# Fitting a helical minibinder to a SprT-like protein

How does a helix grip a surface made largely of loops? At this site, hydrophobic side chains lay among charges and exposed backbone, so a binder had to cover the greasy patches without stranding polar groups away from water.

Our target was a SprT-like domain-containing protein from Chloroflexota: MQLAFKFPKNSEPTAIESNVIEFSIPDSIYSIIEETINSNHYQILFPDIKISKSMKKTLGSYNYKNNQITLSFNLILFGKREEIESVVLHELAHAFTFSEYGPFTPSHGKEFRQICKGLNILPRSYVDVKIHKWKKKFMYLVICKNCYKNIIKKSKLNHLFCECGKEIFPDKWETVVYSENFNEFDSGLWIRL

The starting minibinder had 63 residues: MLSRAERRRLRRLLRHFAFYFAQWASRWLQAEARGDEDAAARYRRWLIEIAKVMIELIRKLER

Structure prediction before any mutation:
Amino acid sequence: MQLAFKFPKNSEPTAIESNVIEFSIPDSIYSIIEETINSNHYQILFPDIKISKSMKKTLGSYNYKNNQITLSFNLILFGKREEIESVVLHELAHAFTFSEYGPFTPSHGKEFRQICKGLNILPRSYVDVKIHKWKKKFMYLVICKNCYKNIIKKSKLNHLFCECGKEIFPDKWETVVYSENFNEFDSGLWIRL
Amino acid sequence: MLSRAERRRLRRLLRHFAFYFAQWASRWLQAEARGDEDAAARYRRWLIEIAKVMIELIRKLER
């Protein structure tokens, strides 16, 4: 008599494995930029998009010397669609101002304000975003090599047991952050940094 | 020495500024043709500024 185990018991767990994702720039940002460029008469080349982890009060910037929009990492992680769109349109307004009025125009002057009016955005020099409402929850991730479950802990442990029973001696913990709003998902996600 | 990726980025930026140079040069010629001295002077200043940026990019590509 021989028992054949075609499938390990662990191969069919209903455990939540997909609530951890890799960070990437949301496609909606590229779509907003493309749609705005195409629906306006200002002729610009599609700007480079850069993410900055060091931006705290400033949520975006435009540099005409490298045709680059820089966006705050926290804005992308925690911002609502309306907040992200407002910042992106603000930076595009700077690009349009450069194209139409040249390099010597004050960055938030009359010309910039006219372009903002055409984009239906406020021409403020700061973004009206409630940054201090953003709760940042950082933890540490290791993946079990036996069952491939995500293990998230408040501290980096030298030794632990997985729910599957496997003893783990982690070589490297990854930092993860919880976000309720990332990429417009209805529920929160853990994002690998 | 610049990487292959950095050289591609700098060439794309050079095309970007060449695009504005051509656009603003066209505006400058139209202003000259209609005798709009204030506009022509304004566009001429823009062309000089962008030329400085393009020269810096060319110098980086030649290193």
């Amino acid at each position: 008599m021989q028992l054949a185990f075609k499938f390990p018991k662990n191969s069919e767990p209903t455990a939540i494995e997909s609530n951890v994702i890799e960070f990437s720039i949301p496609d909606s940002i590229y779509s907003i930029i493309e749609e705005t460029i195409n629906s306006n008469h200002y002729q610009i080349l599609f700007p480079d998009i850069k993410i900055s982890k060091s931006m705290k009060k400033t949520l975006g910037s435009y540099n005409y010397k490298n045709n680059q929009i820089t966006l705050s990492f926290n804005l992308i992680l925690f911002g609502k669609r309306e907040e992200i769109e407002s910042v992106v349109l603000h930076e595009l307004a700077h690009a349009f101002t450069f194209s139409e009025y040249g390099p010597f125009t004050p960055s938030h002057g009359k010309e910039f304000r006219q372009i903002c009016k055409g984009l239906n955005i406020l021409p403020r020099s700061y973004v009206d975003v409630k940054i201090h409402k953003w709760k940042k929850k950082f933890m540490y991730l290791v993946i079990c090599k036996n069952c491939y479950k995500n293990i998230i802990k408040k501290s980096k442990l030298n030794h632990l047991f997985c729910e599957c029973g496997k003893e783990i001696f982690p070589d490297k913990w990854e930092t993860v952050v919880y976000s309720e709003n990332f990429n417009e998902f209805d529920s929160g996600l853990w994002i690998r940094l | 020495m610049l990487s292959r990726a950095e050289r591609r980025r700098l060439r794309r930026l050079l095309r970007h500024f060449a695009f504005y140079f051509a656009q603003w040069a066209s505006r400058w010629l139209q202003a000259e043709a209609r005798g709009d001295e204030d506009a022509a002077a304004r566009y001429r200043r823009w062309l000089i500024e962008i030329a400085k940026v393009m020269i810096e990019l060319i110098r980086k590509l030649e290193r």

Nothing was measured in a lab: the structures were computed, and each effect was judged from the modelled interface. Edited residues always belonged to the binder, and each variant was built on, and compared with, the best design so far.

## The two helices and the loops they faced

The first variant had tyrosine in place of Arg9, serine in place of Arg27 and asparagine in place of Glu49. Arg9 had no regular partner, Arg27 bonded to target Ser99 and Glu100, and Glu49 lay against target Pro103 and Phe104. Together the edits were predicted to diminish binding sharply. No reliable placement emerged, leaving the cause open.

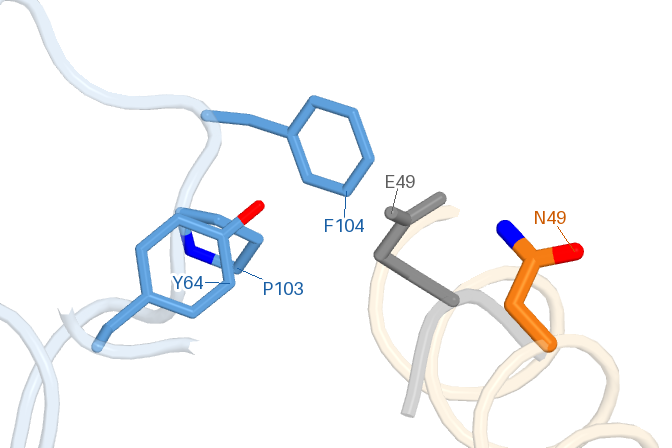
Asparagine in place of Glu49 near target Tyr64, Pro103 and Phe104, with the old side chain gray, the new one orange and the target's residues blue. In every panel, a dashed line is a polar contact in that particular model; the discussion ignores those that don't recur across predictions.

Next came tyrosine in place of Leu13, which touched target Asn66. This was predicted to boost binding, and it was kept. Tyr13 still met Asn66, and binder His16 now reached it too. The broad ring may have fitted this polar loop better.

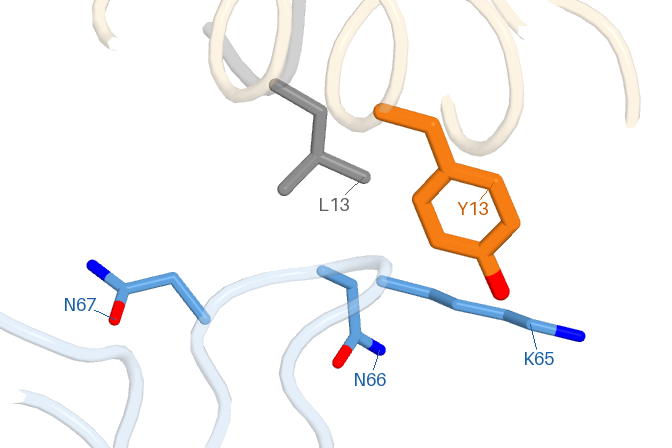
Tyrosine in place of Leu13, beside target Lys65, Asn66 and Asn67.

Then we had isoleucine in place of Phe19 and phenylalanine in place of Tyr20. The former ring covered target Gln43, Ile44 and Leu45, the latter target Phe98 and Ser99. The pair was predicted to be strongly deleterious. Conservative as the edits looked, the binder had no dependable position from which to read a cause.

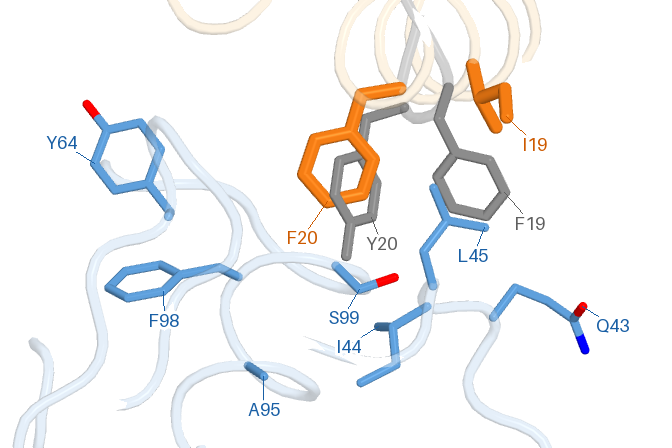
Isoleucine in place of Phe19 and phenylalanine in place of Tyr20, near target Gln43, Ile44, Phe98 and Ser99.

Another variant put asparagine in place of Arg27, which bonded to the backbone of target Ser99 and Glu100, and lysine in place of Glu49, which rested on target Pro103 and Phe104. Binding was predicted to diminish greatly, and the docking became uncertain. These positions had now changed together twice, so their effects could not be separated.

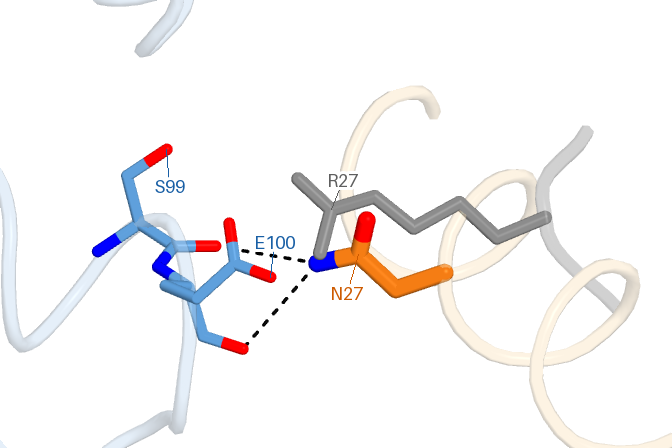
Asparagine in place of Arg27, beside target Ser99 and Glu100.

## The middle of the first helix

Here the edits were tyrosine in place of His16, leucine in place of Tyr20 and lysine in place of Gln23. On the target, His16 had contacted Tyr64, Asn66 and Asn67; Tyr20, Phe98 and Ser99; and Gln23, Gln43 and Ser99. The combination was predicted to be beneficial, and all three were carried forward.

The binder shifted. Tyr16 settled against target Ile44, Leu45 and Asn67, Leu20 kept its predecessor's partners, and Lys23 hydrogen-bonded to both the backbone and side chain of target Ser99. Binder Tyr13 also gained hydrogen bonds to target Asp48 and the Asn66 backbone. The reseating probably helped, though no single edit could take the credit.

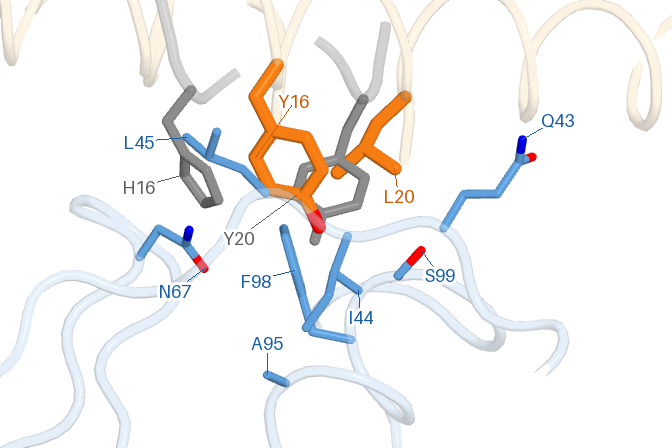
Tyrosine in place of His16 and leucine in place of Tyr20, near target Ile44, Leu45, Asn67, Phe98 and Ser99.

What about isoleucine in place of Leu20, against target Phe98 and Ser99? This lone edit was predicted to diminish binding severely. Ile20 reached Ser99 but lost Phe98, although binder Ile50 picked that ring up. Since the two residues are isomers, shape was the likely issue: isoleucine branches closer to the backbone.

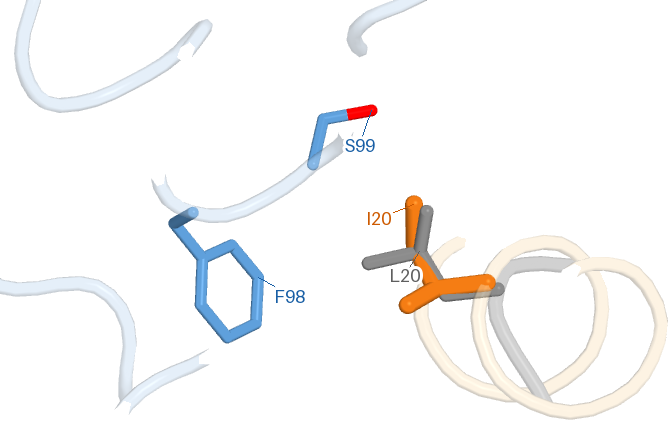
Isoleucine in place of Leu20, beside target Phe98 and Ser99.

## Around the target's proline loop

The next variant carried glutamine in place of Arg45, which touched target Phe104, and glutamate in place of Trp46, which spanned target Tyr101 through Phe104. These edits were predicted to be highly deleterious. No trustworthy complex formed in the model, plausibly because a broad ring had given way to a small, charged group.

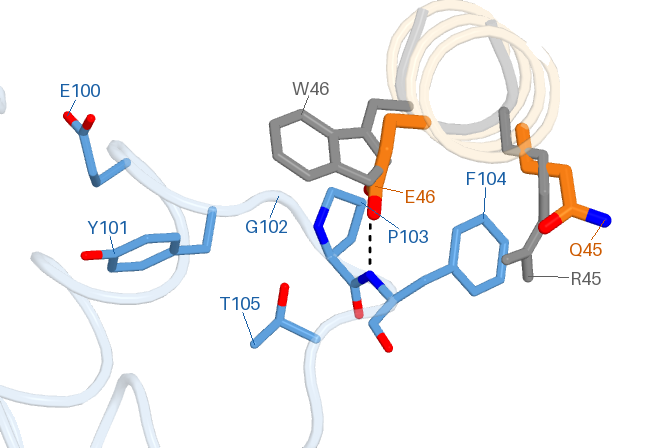
Glutamine in place of Arg45 and glutamate in place of Trp46, along target Glu100 through Thr105.

We then had glutamine in place of Tyr13, tryptophan in place of Phe17 and histidine in place of Trp46. The old residues touched, respectively, target Asp48 and Asn66, Lys65, and Tyr101 through Phe104. Predicted binding diminished steeply. The binder moved and Trp17 found new contacts, but Gln13 lost the tyrosine's hydrogen bonds, and His46 covered only target Pro103 and Phe104. The losses apparently outweighed the gains.

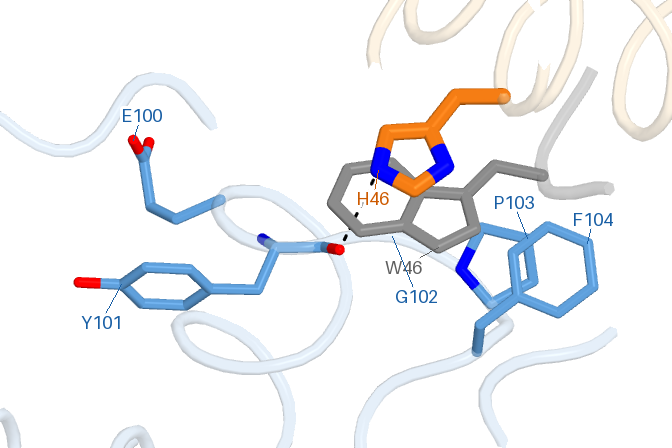
Histidine in place of Trp46, along target Glu100 through Phe104.

Glutamine in place of Arg9 came with glutamine in place of Trp24. Arg9 had by now formed a salt bridge with target Asp48, while Trp24 lay across target Phe98, Ser99, Gly102 and Pro103. The variant was predicted to be very deleterious. Both glutamines merely grazed the target, and binder Lys23 lost its bonds to Ser99. Losing the ring, the salt bridge or both could have been responsible.

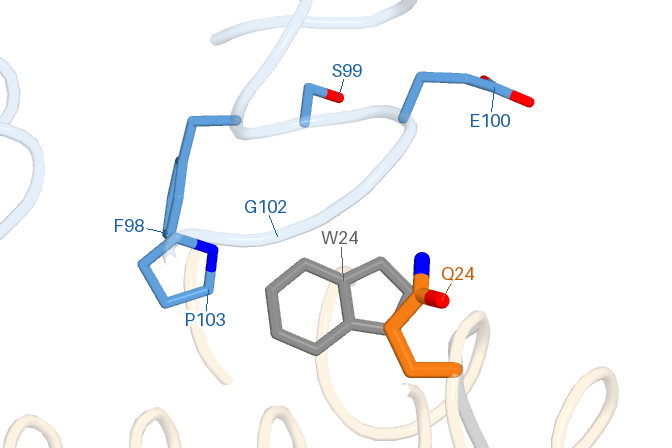
Glutamine in place of Trp24, near target Phe98, Ser99, Gly102 and Pro103.

Next were aspartate in place of Arg9, histidine in place of Arg27 and lysine in place of Arg45. These arginines had met target Asp48, Glu100 and Phe104, respectively. The set was predicted to diminish binding drastically. Repulsion between binder Asp9 and target Asp48 was one possibility, but the placement was too uncertain to tell.

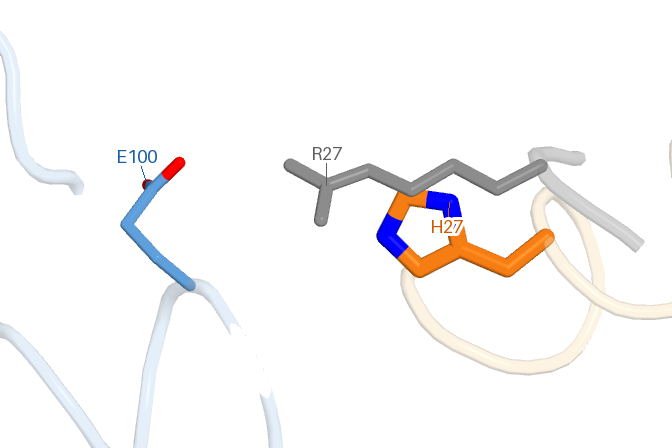
Histidine in place of Arg27, beside target Glu100.

## Aromatic residues along the first helix

One variant had only tyrosine in place of Phe19, which leaned on target Gln43. It was predicted to be neutral and was not kept. Tyr19 made the same contact, suggesting that the hydroxyl added little.

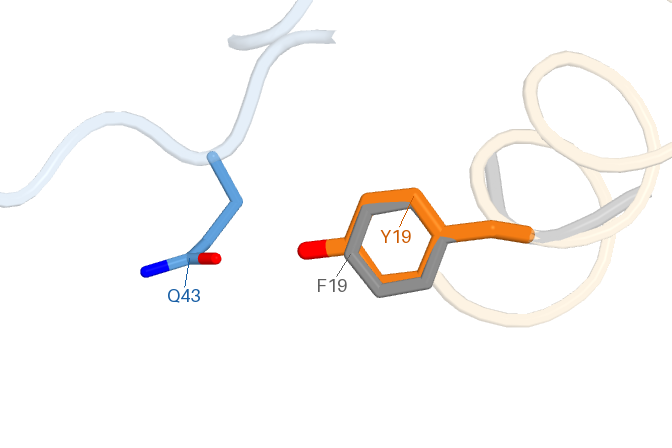
Tyrosine in place of Phe19, beside target Gln43.

Then came glutamate in place of Phe17, which touched target Lys65, and histidine in place of Lys23, which bonded to target Ser99. Binding was predicted to diminish markedly. Despite their opposite charges, Glu17 hardly reached Lys65, and His23 held only the backbone of Ser99. The binder shifted and its Tyr13 lost its hydrogen bonds, which may have added to the cost.

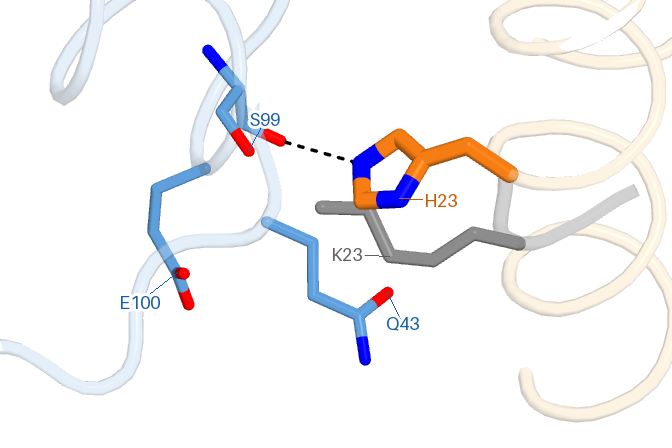
Histidine in place of Lys23, near target Gln43, Ser99 and Glu100.

And tryptophan in place of Tyr16, against target Ile44, Leu45 and Asn67? That edit was predicted to be strongly deleterious. Trp16 left Ile44 and reached target Asn66, Phe98 and the Tyr64 backbone, while binder Tyr13 lost its hydrogen bonds. The larger ring probably made its contacts at its neighbor's expense.

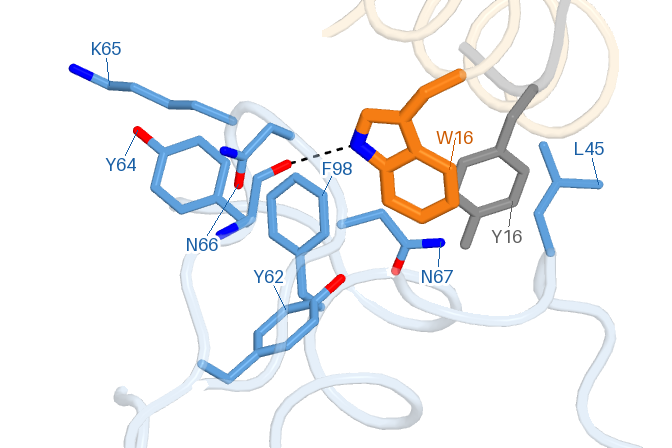
Tryptophan in place of Tyr16, among target Leu45, Tyr64, Asn66, Asn67 and Phe98.

## The target's Tyr64 loop and the rim

The following variant combined glutamine in place of Phe17, leucine in place of Phe19 and alanine in place of Arg45, where the target partners had been Lys65, Gln43 and Phe104, respectively. It was predicted to diminish binding greatly. The binder could not be placed reliably, perhaps because several contacts were trimmed at once.

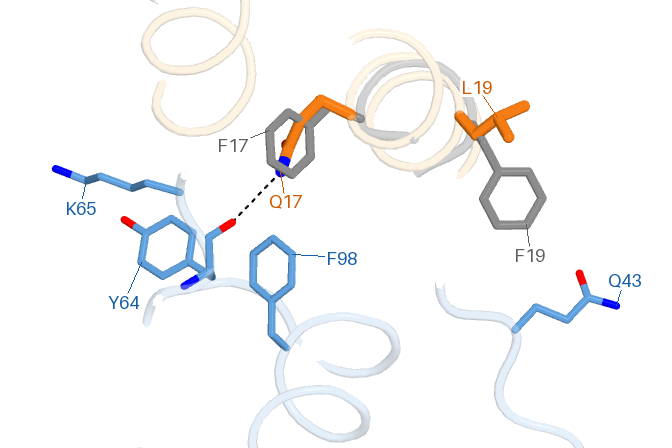
Glutamine in place of Phe17 and leucine in place of Phe19, near target Gln43, Tyr64, Lys65 and Phe98.

Another had valine in place of Phe17, glutamate in place of Arg27 and lysine in place of Arg45. Those residues had contacted target Lys65, Glu100 and Phe104, respectively. The predicted effect was neutral, and the edits were set aside. Lys45 stayed on Phe104, while Val17 and Glu27 had no lasting partners, suggesting that their predecessors were dispensable. Binder Tyr13 lost its usual hydrogen bonds, but new ones from binder Arg9, Tyr13 and Tyr16 may have compensated.

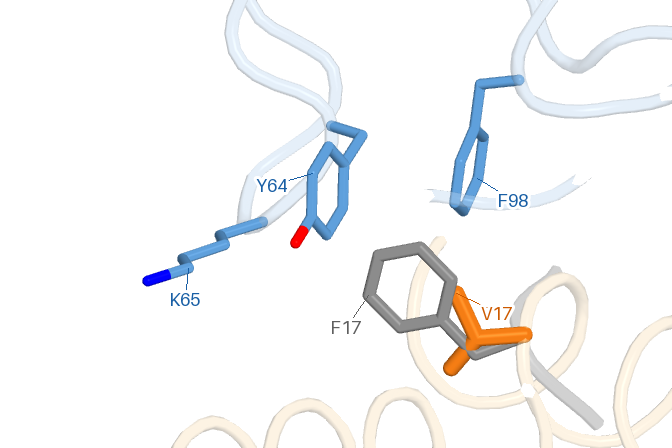
Valine in place of Phe17, near target Tyr64, Lys65 and Phe98.

We then had leucine in place of Arg27, which formed a salt bridge with target Glu100, and leucine in place of Val53, which touched target Lys65. This pair was predicted to boost binding, and both were kept. Leu27 made no consistent contact, whereas Leu53 reached target Tyr64 as well as Lys65. Its longer reach was a plausible explanation, though neither edit was tried alone.

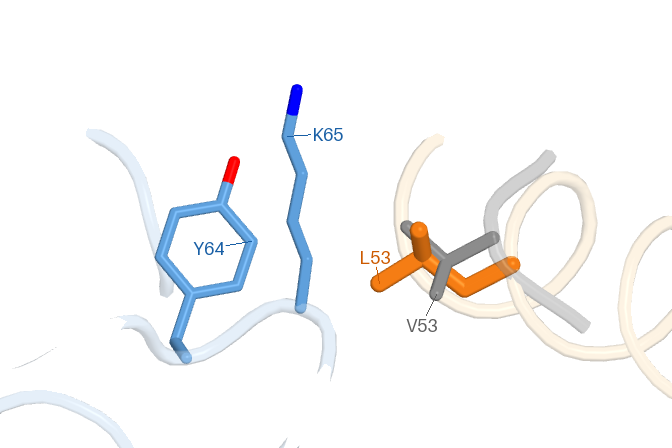
Leucine in place of Val53, beside target Tyr64 and Lys65.

Tryptophan in place of Phe17 was then paired with valine in place of Trp46. Phe17 only brushed target Tyr64 and Lys65, while Trp46 covered target Tyr101, Gly102 and Pro103. The result was predicted to be severely deleterious. No convincing arrangement emerged, possibly because valine was too small to cover that stretch.

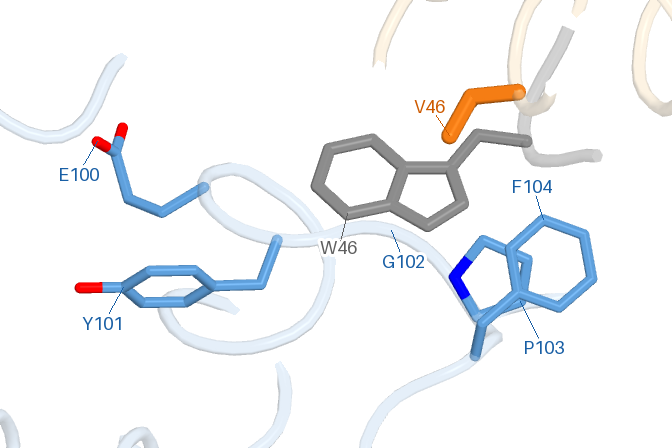
Valine in place of Trp46, along target Glu100 through Phe104.

## The whole interface

The best design overall was: MLSRAERRRLRRYLRYFAFLFAKWASLWLQAEARGDEDAAARYRRWLIEIAKLMIELIRKLER

It carried the new residues Tyr13, Tyr16, Leu20, Lys23, Leu27 and Leu53. Its interface was modelled with confidence, and it was predicted to bind far better than the starting design.

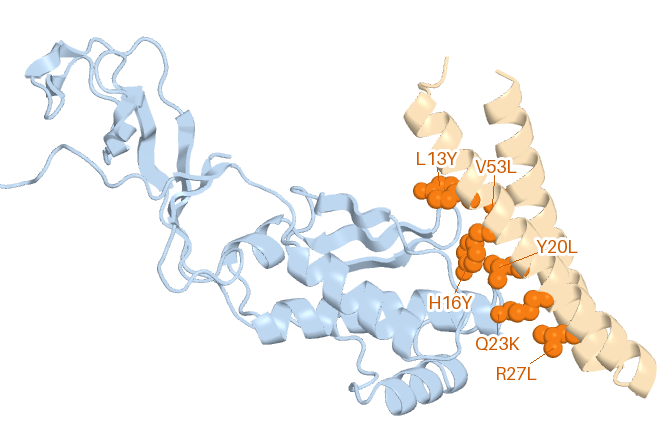
The whole final complex, with the target pale blue, the binder pale orange and the side chains that differ from the start as orange spheres.

So what did this target want? On the binder's first helix, the predictions favored Tyr13 bonding to target Asp48 and Asn66, Tyr16 against target Ile44 and Leu45, and either phenylalanine or tyrosine at 19 beside target Gln43. Around target Phe98 and Ser99, they favored leucine at 20, a hydrogen-bonding lysine at 23 and a broad tryptophan at 24. On the second helix, they favored Trp46 across target Tyr101 to Pro103, with Glu49 and Leu53 meeting target Tyr64, although this evidence came from combined edits.

Binder positions 17 and 27 appeared more forgiving, and 45 accepted lysine as well as arginine. The predictions argued most directly against isoleucine at 20 and tryptophan at 16, and every combination that removed binder Arg9, Trp24, Trp46 or Glu49 fared much worse. Overall, they favored hydrophobic side chains of closely matched shape that left room for their neighbors' hydrogen bonds.